# Mutations in a nanobody designed against 7,8-dihydroneopterin aldolase

Target, 7,8-dihydroneopterin aldolase from Moraxellaceae: MDKVLIEGLRVNAVIGVFDWERQIEQPILIDIVMLVDTRAAAVSDDLNDAVNYALASEQITELTQSLQPQLLETLADRLAEMLLNNYPTVESVQVRVKKPLAVKSAQAVGIEIIRERHALLARSGK

Starting nanobody (VHH): QVQLVESGGGLVQVGGSLRLSCVVSGSVRFINLMGWYRQAPGKRREMVADINYNGRTEYAGSVKGRFTISRDNAKKTSYLQMNNVKPEDTGVYYCRLNYLEIYWGQGTQVTVSS

Predicted complex (target, then binder):
């Protein structure tokens, strides 16, 4: 299965549980892997047949900034849901979100999740 | 606050035409999928048509060739042109926006009379 990648997307946003975190923006590093068949786009050379990763990057930035979540888990889950809902040809999405400034002695701390389309539908009920 | 307002529903004779509109209001910037769904009494809500940011369209088989979806990205509006309507097209039509989350309009009734 082919992969569409967004790597190293940097977003300044409010995230965290502590009162001081709620008052500032901090950098969040986001990596996305979308599993999708790219053969139709390769044949047609038409953006209509491809995942618009530039648009997806804008949507990721906007959600990250508007959500202001406490937990990385919440952010990652919402990003995965949004991408699956917006890009119906994507079968699976991997989302990695990291806080590079949270632990001084680490390059970053974060989580990485995988969400699949069929699991999203079963969970939603909406 | 994101709100979707449908308009253009009503009574239409078999074989006639009707145009539905959905206007997105609120602070909304990057919309990929806009769509139309419908629900007849006692039936499940079903997809009618969708259109992505670049203009790619998909249609339910039952409406293909009769209905046309379009969008105006500047006005944040989608349109559903319904031509050659049939009694089976009767139902409540909902616009759907796949944005940061999924939003639905309140629905507009379309009734096809013989």
């Amino acid at each position: 299965m082919d992969k569409v990648l967004i790597e190293g997307l940097r977003v300044n946003a409010v995230i965290g549980v502590f009162d001081w975190e709620r008052q500032i923006e901090q950098p969040i590093l986001i990596d996305i892997v979308m599993l999708v068949d790219t053969r139709a786009a390769a044949v047609s050379d038409d953006l209509n047949d491809a995942v618009n990763y530039a648009l997806a990057s804008e949507q990721i930035t906007e959600l990250t900034q508007s959500l202001q979540p406490q937990l990385l888990e919440t952010l990652a889950d919402r990003l995965a849901e949004m991408l699956l809902n917006n890009y119906p040809t994507v079968e699976s999405v991997q989302v990695r979100v990291k806080k590079p400034l949270a632990v001084k002695s680490a390059q970053a701390v974060g989580i990485e999740i995988i969400r699949e389309r069929h699991a999203l539908l079963a969970r939603s009920g909406k | 606050q994101v709100q979707l307002v449908e308009s253009g529903g009503g009574l239409v004779q078999v074989g006639g035409s009707l145009r539905l509109s959905c206007v997105v209001s609120g602070s909304v910037r990057f919309i990929n999928l806009m769509g139309w769904y419908r629900q007849a009494p006692g039936k499940r809500r079903e997809m009618v048509a969708d259109i992505n940011y670049n203009g790619r369209t998909e249609y339910a088989g039952s409406v293909k060739g009769r209905f046309t979806i379009s969008r105006d990205n500047a006005k944040k509006t989608s349109y559903l042109q319904m031509n050659n309507v049939k009694p089976e097209d009767t139902g409540v039509y909902y616009c759907r926006l796949n944005y940061l989350e999924i939003y639905w309009g309140q629905g507009t009734q379309v009734t096809v009379s013989s």

The modelled site was largely helical, mixing target leucines (L47, L55, L63) with polar residues (N48, E58, Q59, E62, N85, N86), and all three CDR loops reached it. Numbering is sequential along each chain, and mutated positions always belong to the binder. Nothing was measured: all structures and outcomes were computed predictions. Each design was compared with the parent sequence, meaning the best one up to that point.

## Design 1: F to I at position 30, R to Q at position 56

Binder F30, in CDR1, lay against target L55, E58 and E62, with a backbone hydrogen bond to Q59. Binder R56, in CDR2, touched target N48. With both mutations applied, predicted binding was reduced. No reliable pose emerged, so lost ring surface or lost charge could only be suspected. The starting sequence remained the parent.

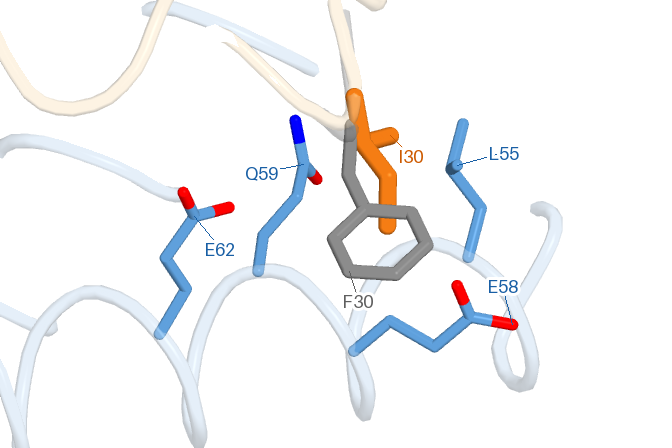
F to I at position 30 beside target L55, E58, Q59 and E62, with the old side chain gray, the new one orange and target residues blue. Here and below, any dashes link polar atoms that lie close in one sampled model; some don't hold up in repeat predictions, and the text doesn't count them.

## Design 2: F to G at position 30, N to Y at position 32

Binder F30 covered the target helix around L55, while binder N32 met target L55, N86 and Y87 and hydrogen-bonded to the N86 backbone. Against the parent sequence, predicted binding was far weaker, and the nanobody could not be placed with confidence. Glycine may have left a gap, and tyrosine may have crowded a polar contact.

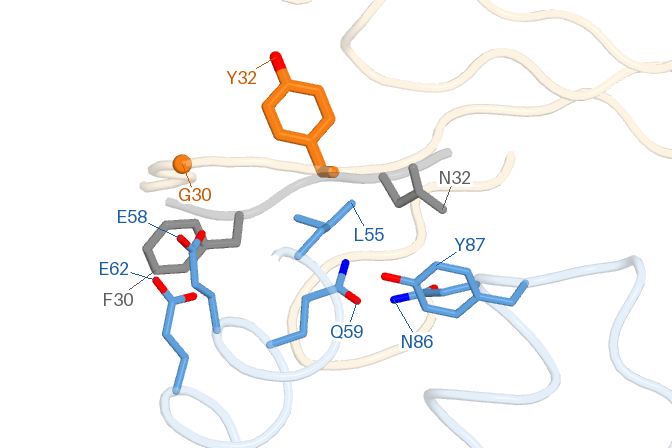
F to G at position 30 and N to Y at position 32, with target L55, E58, Q59, E62, N86 and Y87.

## Design 3: F to Y at position 30, Y to W at position 53

Binder F30 and Y53 (CDR2) both rested on target L55. The pair of mutations was a predicted loss for binding. The pose was uncertain, but both rings grew, perhaps beyond the room available around that leucine.

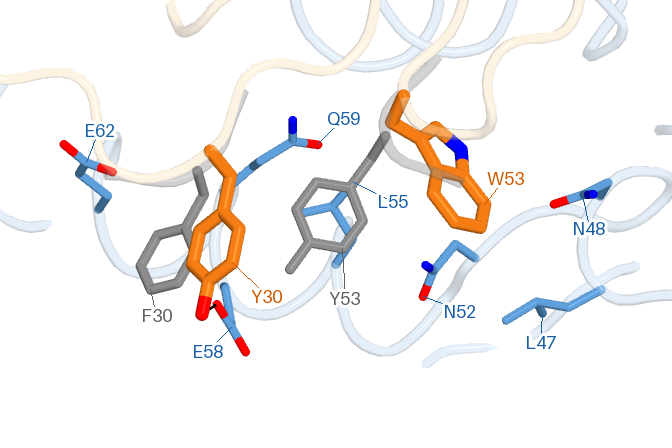
F to Y at position 30 and Y to W at position 53, with target L47, L55 and E62 among the residues drawn.

## Design 4: M to E at position 34, N to Q at position 54, E to T at position 58

Binder N54 touched target L47, whereas binder M34 and E58 had no stable contacts. With these mutations applied, predicted binding was roughly maintained, and the parent was kept. Q54 still met L47, and E34 and T58 stayed off the target. A new hydrogen bond from binder N52 to target N48 may have offset contacts lost between binder L33 and target P88 and between binder N98 and target N85.

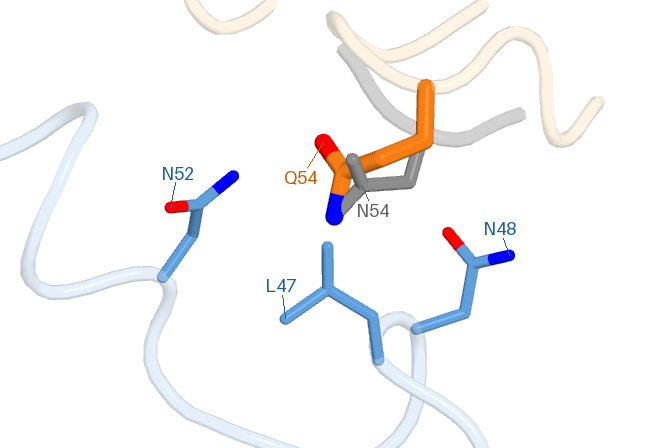
N to Q at position 54, with target L47, N48 and N52.

## Design 5: F to L at position 30, R to H at position 56, E to W at position 101

Binder F30 lay on target L55, E58 and E62, binder R56 met target N48, and binder E101 (CDR3) grazed target R78. Relative to the parent, computed binding was much weaker, with no dependable pose. Leucine kept position 30 hydrophobic but lacked the flat ring, although either charge change could also have been responsible.

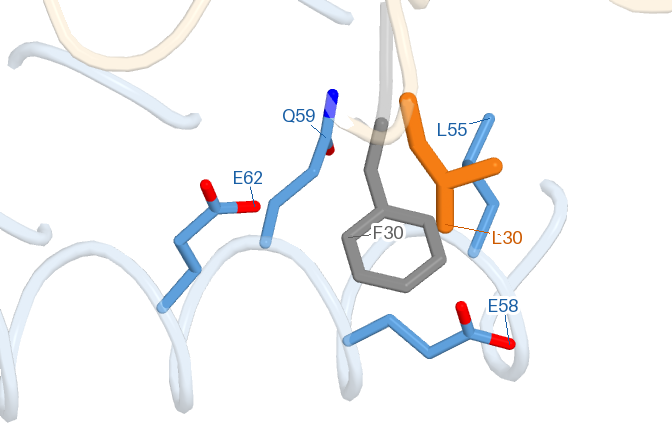
F to L at position 30, with target L55, E58, Q59 and E62.

## Design 6: N to Q at position 54, E to T at position 58, L to I at position 100

Binder N54 touched target L47, binder E58 had no lasting contact, and binder L100 (CDR3) sat against target E62 and L63. The combination was a predicted gain for binding and became the parent sequence.

Q54 reached target L47 and N52, while T58 stayed clear. I100 kept L63 and made a backbone hydrogen bond to target N85, and the backbones of binder R29 and F30 bonded to target E62. These additions plausibly helped. Comparison with design 4 pointed toward isoleucine, but that design also differed at position 34.

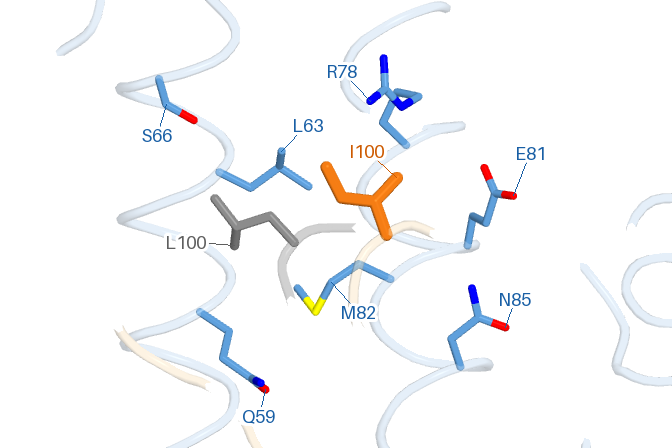
L to I at position 100, with target L63, M82 and N85 among its neighbors.

## Design 7: L to S at position 33, M to E at position 34

Binder L33, in CDR1, only brushed target N86 and P88, and binder M34 had no stable contact. With both mutations applied, predicted binding was enhanced, and this design became the parent.

Neither new residue engaged the target steadily. Binder I100 gained target M82, but the two backbone bonds to target E62 disappeared, as did the contact between binder N32 and target L55. The contacts did not readily explain the improvement.

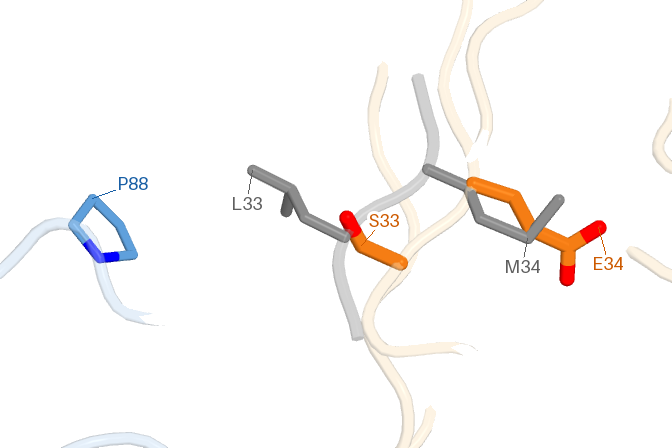
L to S at position 33 and M to E at position 34, with target P88.

## Design 8: F to N at position 30, N to F at position 32, N to Y at position 52

Binder F30 lay on target L55 and E58. Binder N32 hydrogen-bonded to the target N86 backbone, and binder N52 (CDR2) to target N48. Compared with the parent, predicted binding was far weaker and the pose unresolved. A polar group facing a leucine, and rings replacing two hydrogen-bonding amides, probably mismatched the surface.

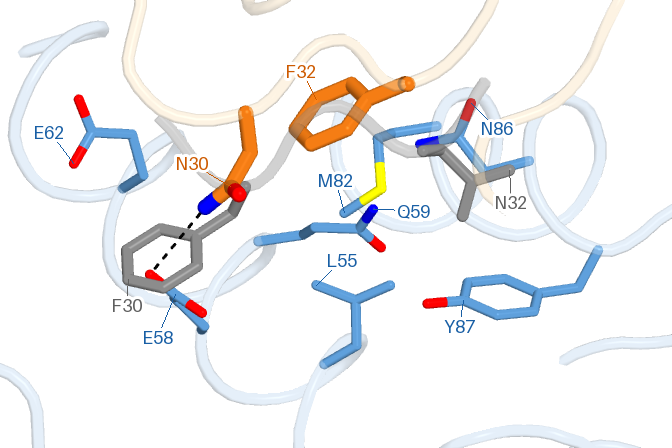
F to N at position 30 and N to F at position 32, near target L55, Q59, N86 and Y87.

## Design 9: R to G at position 29, Q to L at position 54

Binder R29 (CDR1) made marginal contact with target E62, and binder Q54 rested on target L47. The pair was a large predicted loss, leaving no trustworthy pose. These modest contacts did not explain it, though glycine may have loosened CDR1 and leucine may have suited the polar surroundings of L47 poorly.

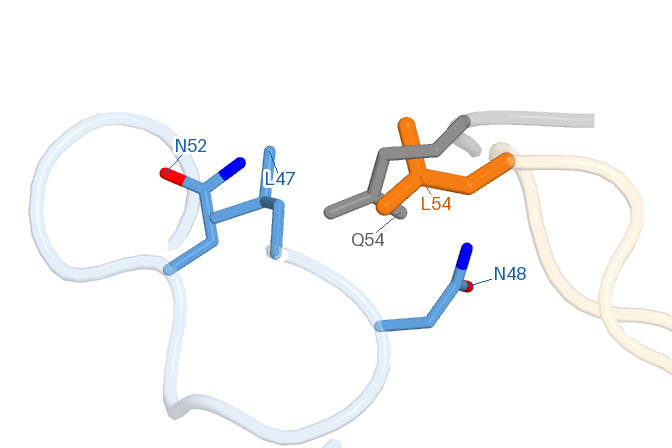
Q to L at position 54, with target L47, N48 and N52.

## Design 10: Y to F at position 99, I to N at position 102

In CDR3, binder Y99 lay against target E62 and hydrogen-bonded to it, while its backbone bonded to target N86. Binder I102 touched target N85. With these mutations applied, predicted binding was sharply reduced, and no pose was established. Phenylalanine lacks the hydroxyl that can donate to a carboxylate, a likely cost, though asparagine also removed nonpolar surface.

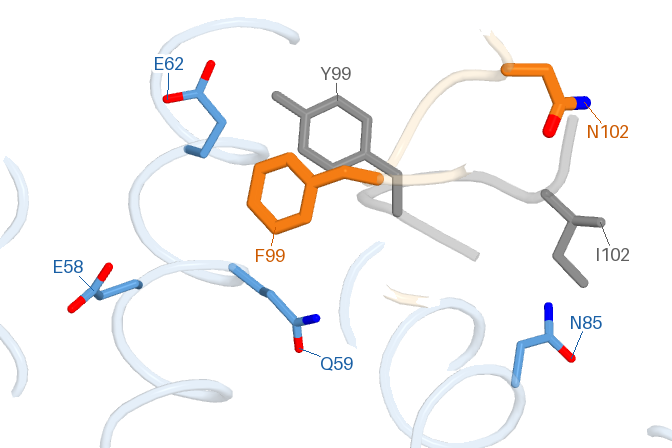
Y to F at position 99 and I to N at position 102, with target E58, Q59, E62 and N85.

## Design 11: R to Y at position 29, N to D at position 52

Binder R29 grazed target E62, and binder N52 hydrogen-bonded to target N48. Against the parent, modelled binding was much weaker, with placement uncertain. Both mutations made the binder more negative, which may have been unfavorable at a site rich in acidic residues.

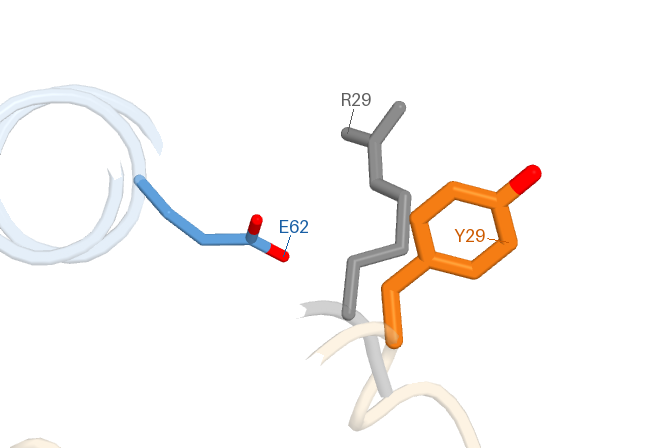
R to Y at position 29 beside target E62, with the variant overlaid on the earlier design's pose.

## Design 12: N to R at position 52, I to L at position 100

Binder N52 bonded to target N48, and binder I100 contacted target E62, L63 and M82. The pair was a predicted gain for binding and became the parent sequence.

R52 hydrogen-bonded to the target N86 backbone, and the restored L100 lay against target Q59, E62 and L63. Arginine's reach and positive charge may have suited this acidic site, but its effect was not separated from leucine's. Evidently isoleucine was not essential at position 100.

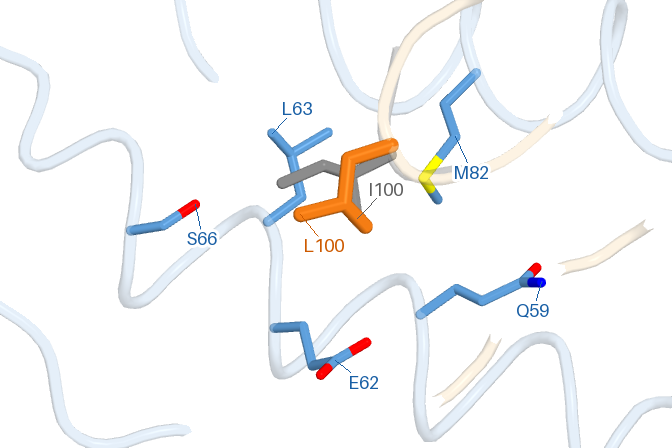
I to L at position 100, with target Q59, E62, L63, S66 and M82.

## Design 13: F to Y at position 30, L to A at position 100

Binder F30 covered target L55, E58 and E62, and binder L100 met target Q59, E62 and L63. With both mutations applied, predicted binding was greatly reduced, and the pose was unreliable. Alanine probably left L63 uncovered, while tyrosine at position 30 had already accompanied a loss in design 3.

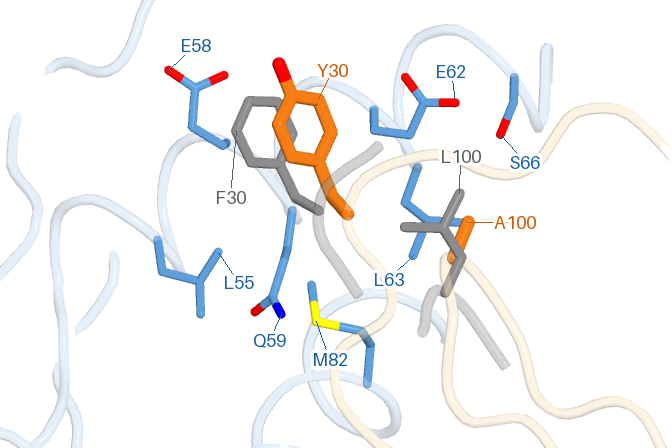
F to Y at position 30 and L to A at position 100, near target L55, E62 and L63.

## Design 14: Y to R at position 53, Y to H at position 99

Binder Y53 rested on target L55, and binder Y99 bonded to target E62 and N86. Relative to the parent, predicted binding was far weaker, without a credible pose. Arginine may have been a poor partner for leucine, and histidine too short to replace the tyrosine hydroxyl.

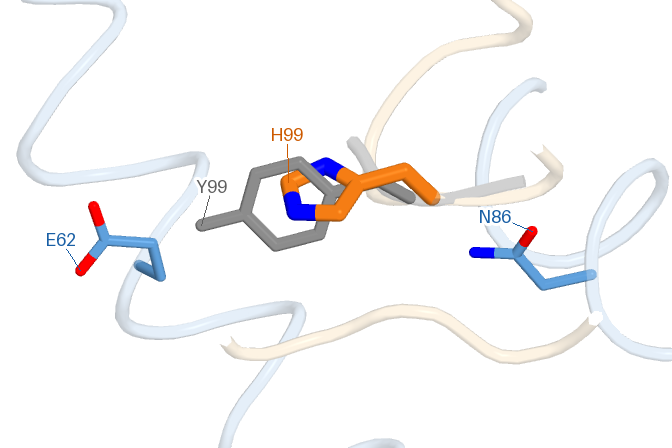
Y to H at position 99, with target E62 and N86.

## Design 15: Y to R at positions 53 and 99

Binder Y53 contacted target L55, while binder Y99 both leaned on and bonded to target E62. The double mutation was a large predicted loss, and the pose remained undefined. Arginine could in principle pair with E62, but charge apparently did not compensate for removing two rings.

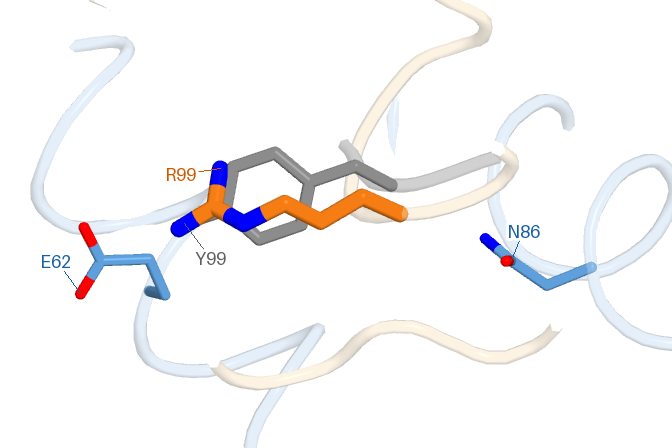
Y to R at position 99, with target E62 and N86.

## Design 16: Y to L at position 53, L to Y at position 100

Binder Y53 lay on target L55, and binder L100 on target Q59, E62 and L63. With the residues exchanged, computed binding was strongly reduced, and no convincing pose was found. Shape may have mattered at both positions, with leucine too small at 53 or tyrosine too bulky at 100.

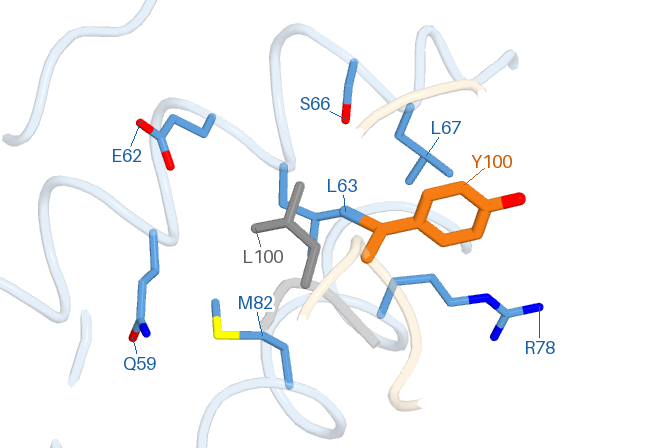
L to Y at position 100, with target Q59, E62, L63 and M82 among the residues drawn.

## Design 17: R to Y at positions 52 and 56, L to F at position 100

Binder R52 bonded to the target N86 backbone. Binder R56 touched target N48 and, in this parent, formed salt bridges with target D46 and D49. Binder L100 met target Q59, E62 and L63. Against the parent, predicted binding was much weaker, with no settled pose. Tyrosine could not preserve those salt bridges, and phenylalanine may have crowded L63.

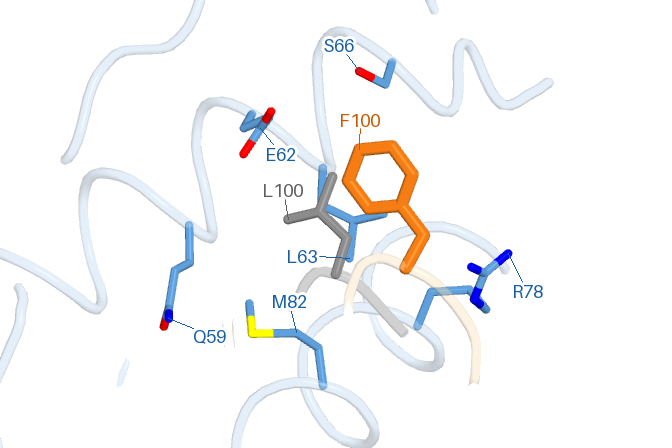
L to F at position 100, near target Q59, E62, L63 and M82.

## Design 18: L to M at position 100, E to F at position 101

Binder L100 contacted target Q59, E62 and L63, and binder E101 formed a salt bridge with target R78. The pair was a large predicted loss, and the nanobody's placement was doubtful. Removing the charge pair was one plausible cause, and replacing a branched side chain with flexible methionine was another.

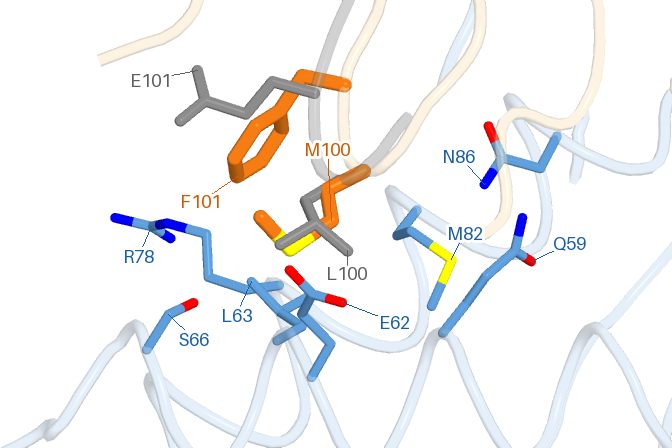
L to M at position 100 and E to F at position 101, near target E62, L63, R78 and M82.

## Final sequence and preferences of the site

Design 12 was the best overall: QVQLVESGGGLVQVGGSLRLSCVVSGSVRFINSEGWYRQAPGKRREMVADIRYQGRTTYAGSVKGRFTISRDNAKKTSYLQMNNVKPEDTGVYYCRLNYLEIYWGQGTQVTVSS

It carried L to S at position 33, M to E at position 34, N to R at position 52, N to Q at position 54 and E to T at position 58. Its predicted binding was far better than the starting nanobody's, although the modelled interface was only moderately certain.

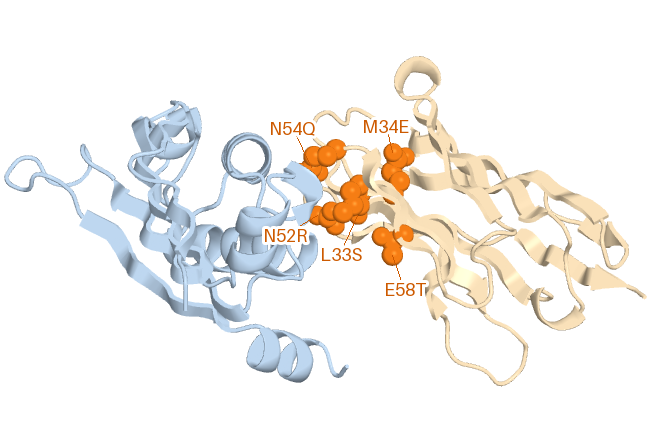
The final complex, with the target pale blue, the binder pale orange and side chains differing from the start as orange spheres.

Because mutations were always combined, preferences at single positions remained inferences. The predictions favored aromatic binder residues F30 and Y53 over target L55, and a branched aliphatic residue, leucine or isoleucine, at position 100 against target L63. They favored binder Y99 for its ring and hydrogen bond at target E62, and a small amide at binder N32 for bonds to target Q59, N86 and Y87.

Around this core, they favored complementary charges, with binder R56 facing target D46 and D49 and binder E101 facing target R78. Binder R52 reached the target N86 backbone, Q54 met target L47, and N98 and I102 engaged target N85. Positions 33, 34 and 58 accepted polar replacements.

The predictions argued against replacing R29, F30, Y53 or Y99, even conservatively. They also disfavored rings at positions 32, 52, 100 and 101, aspartate at 52, shrinking position 100, and removing the charges at 56 and 101.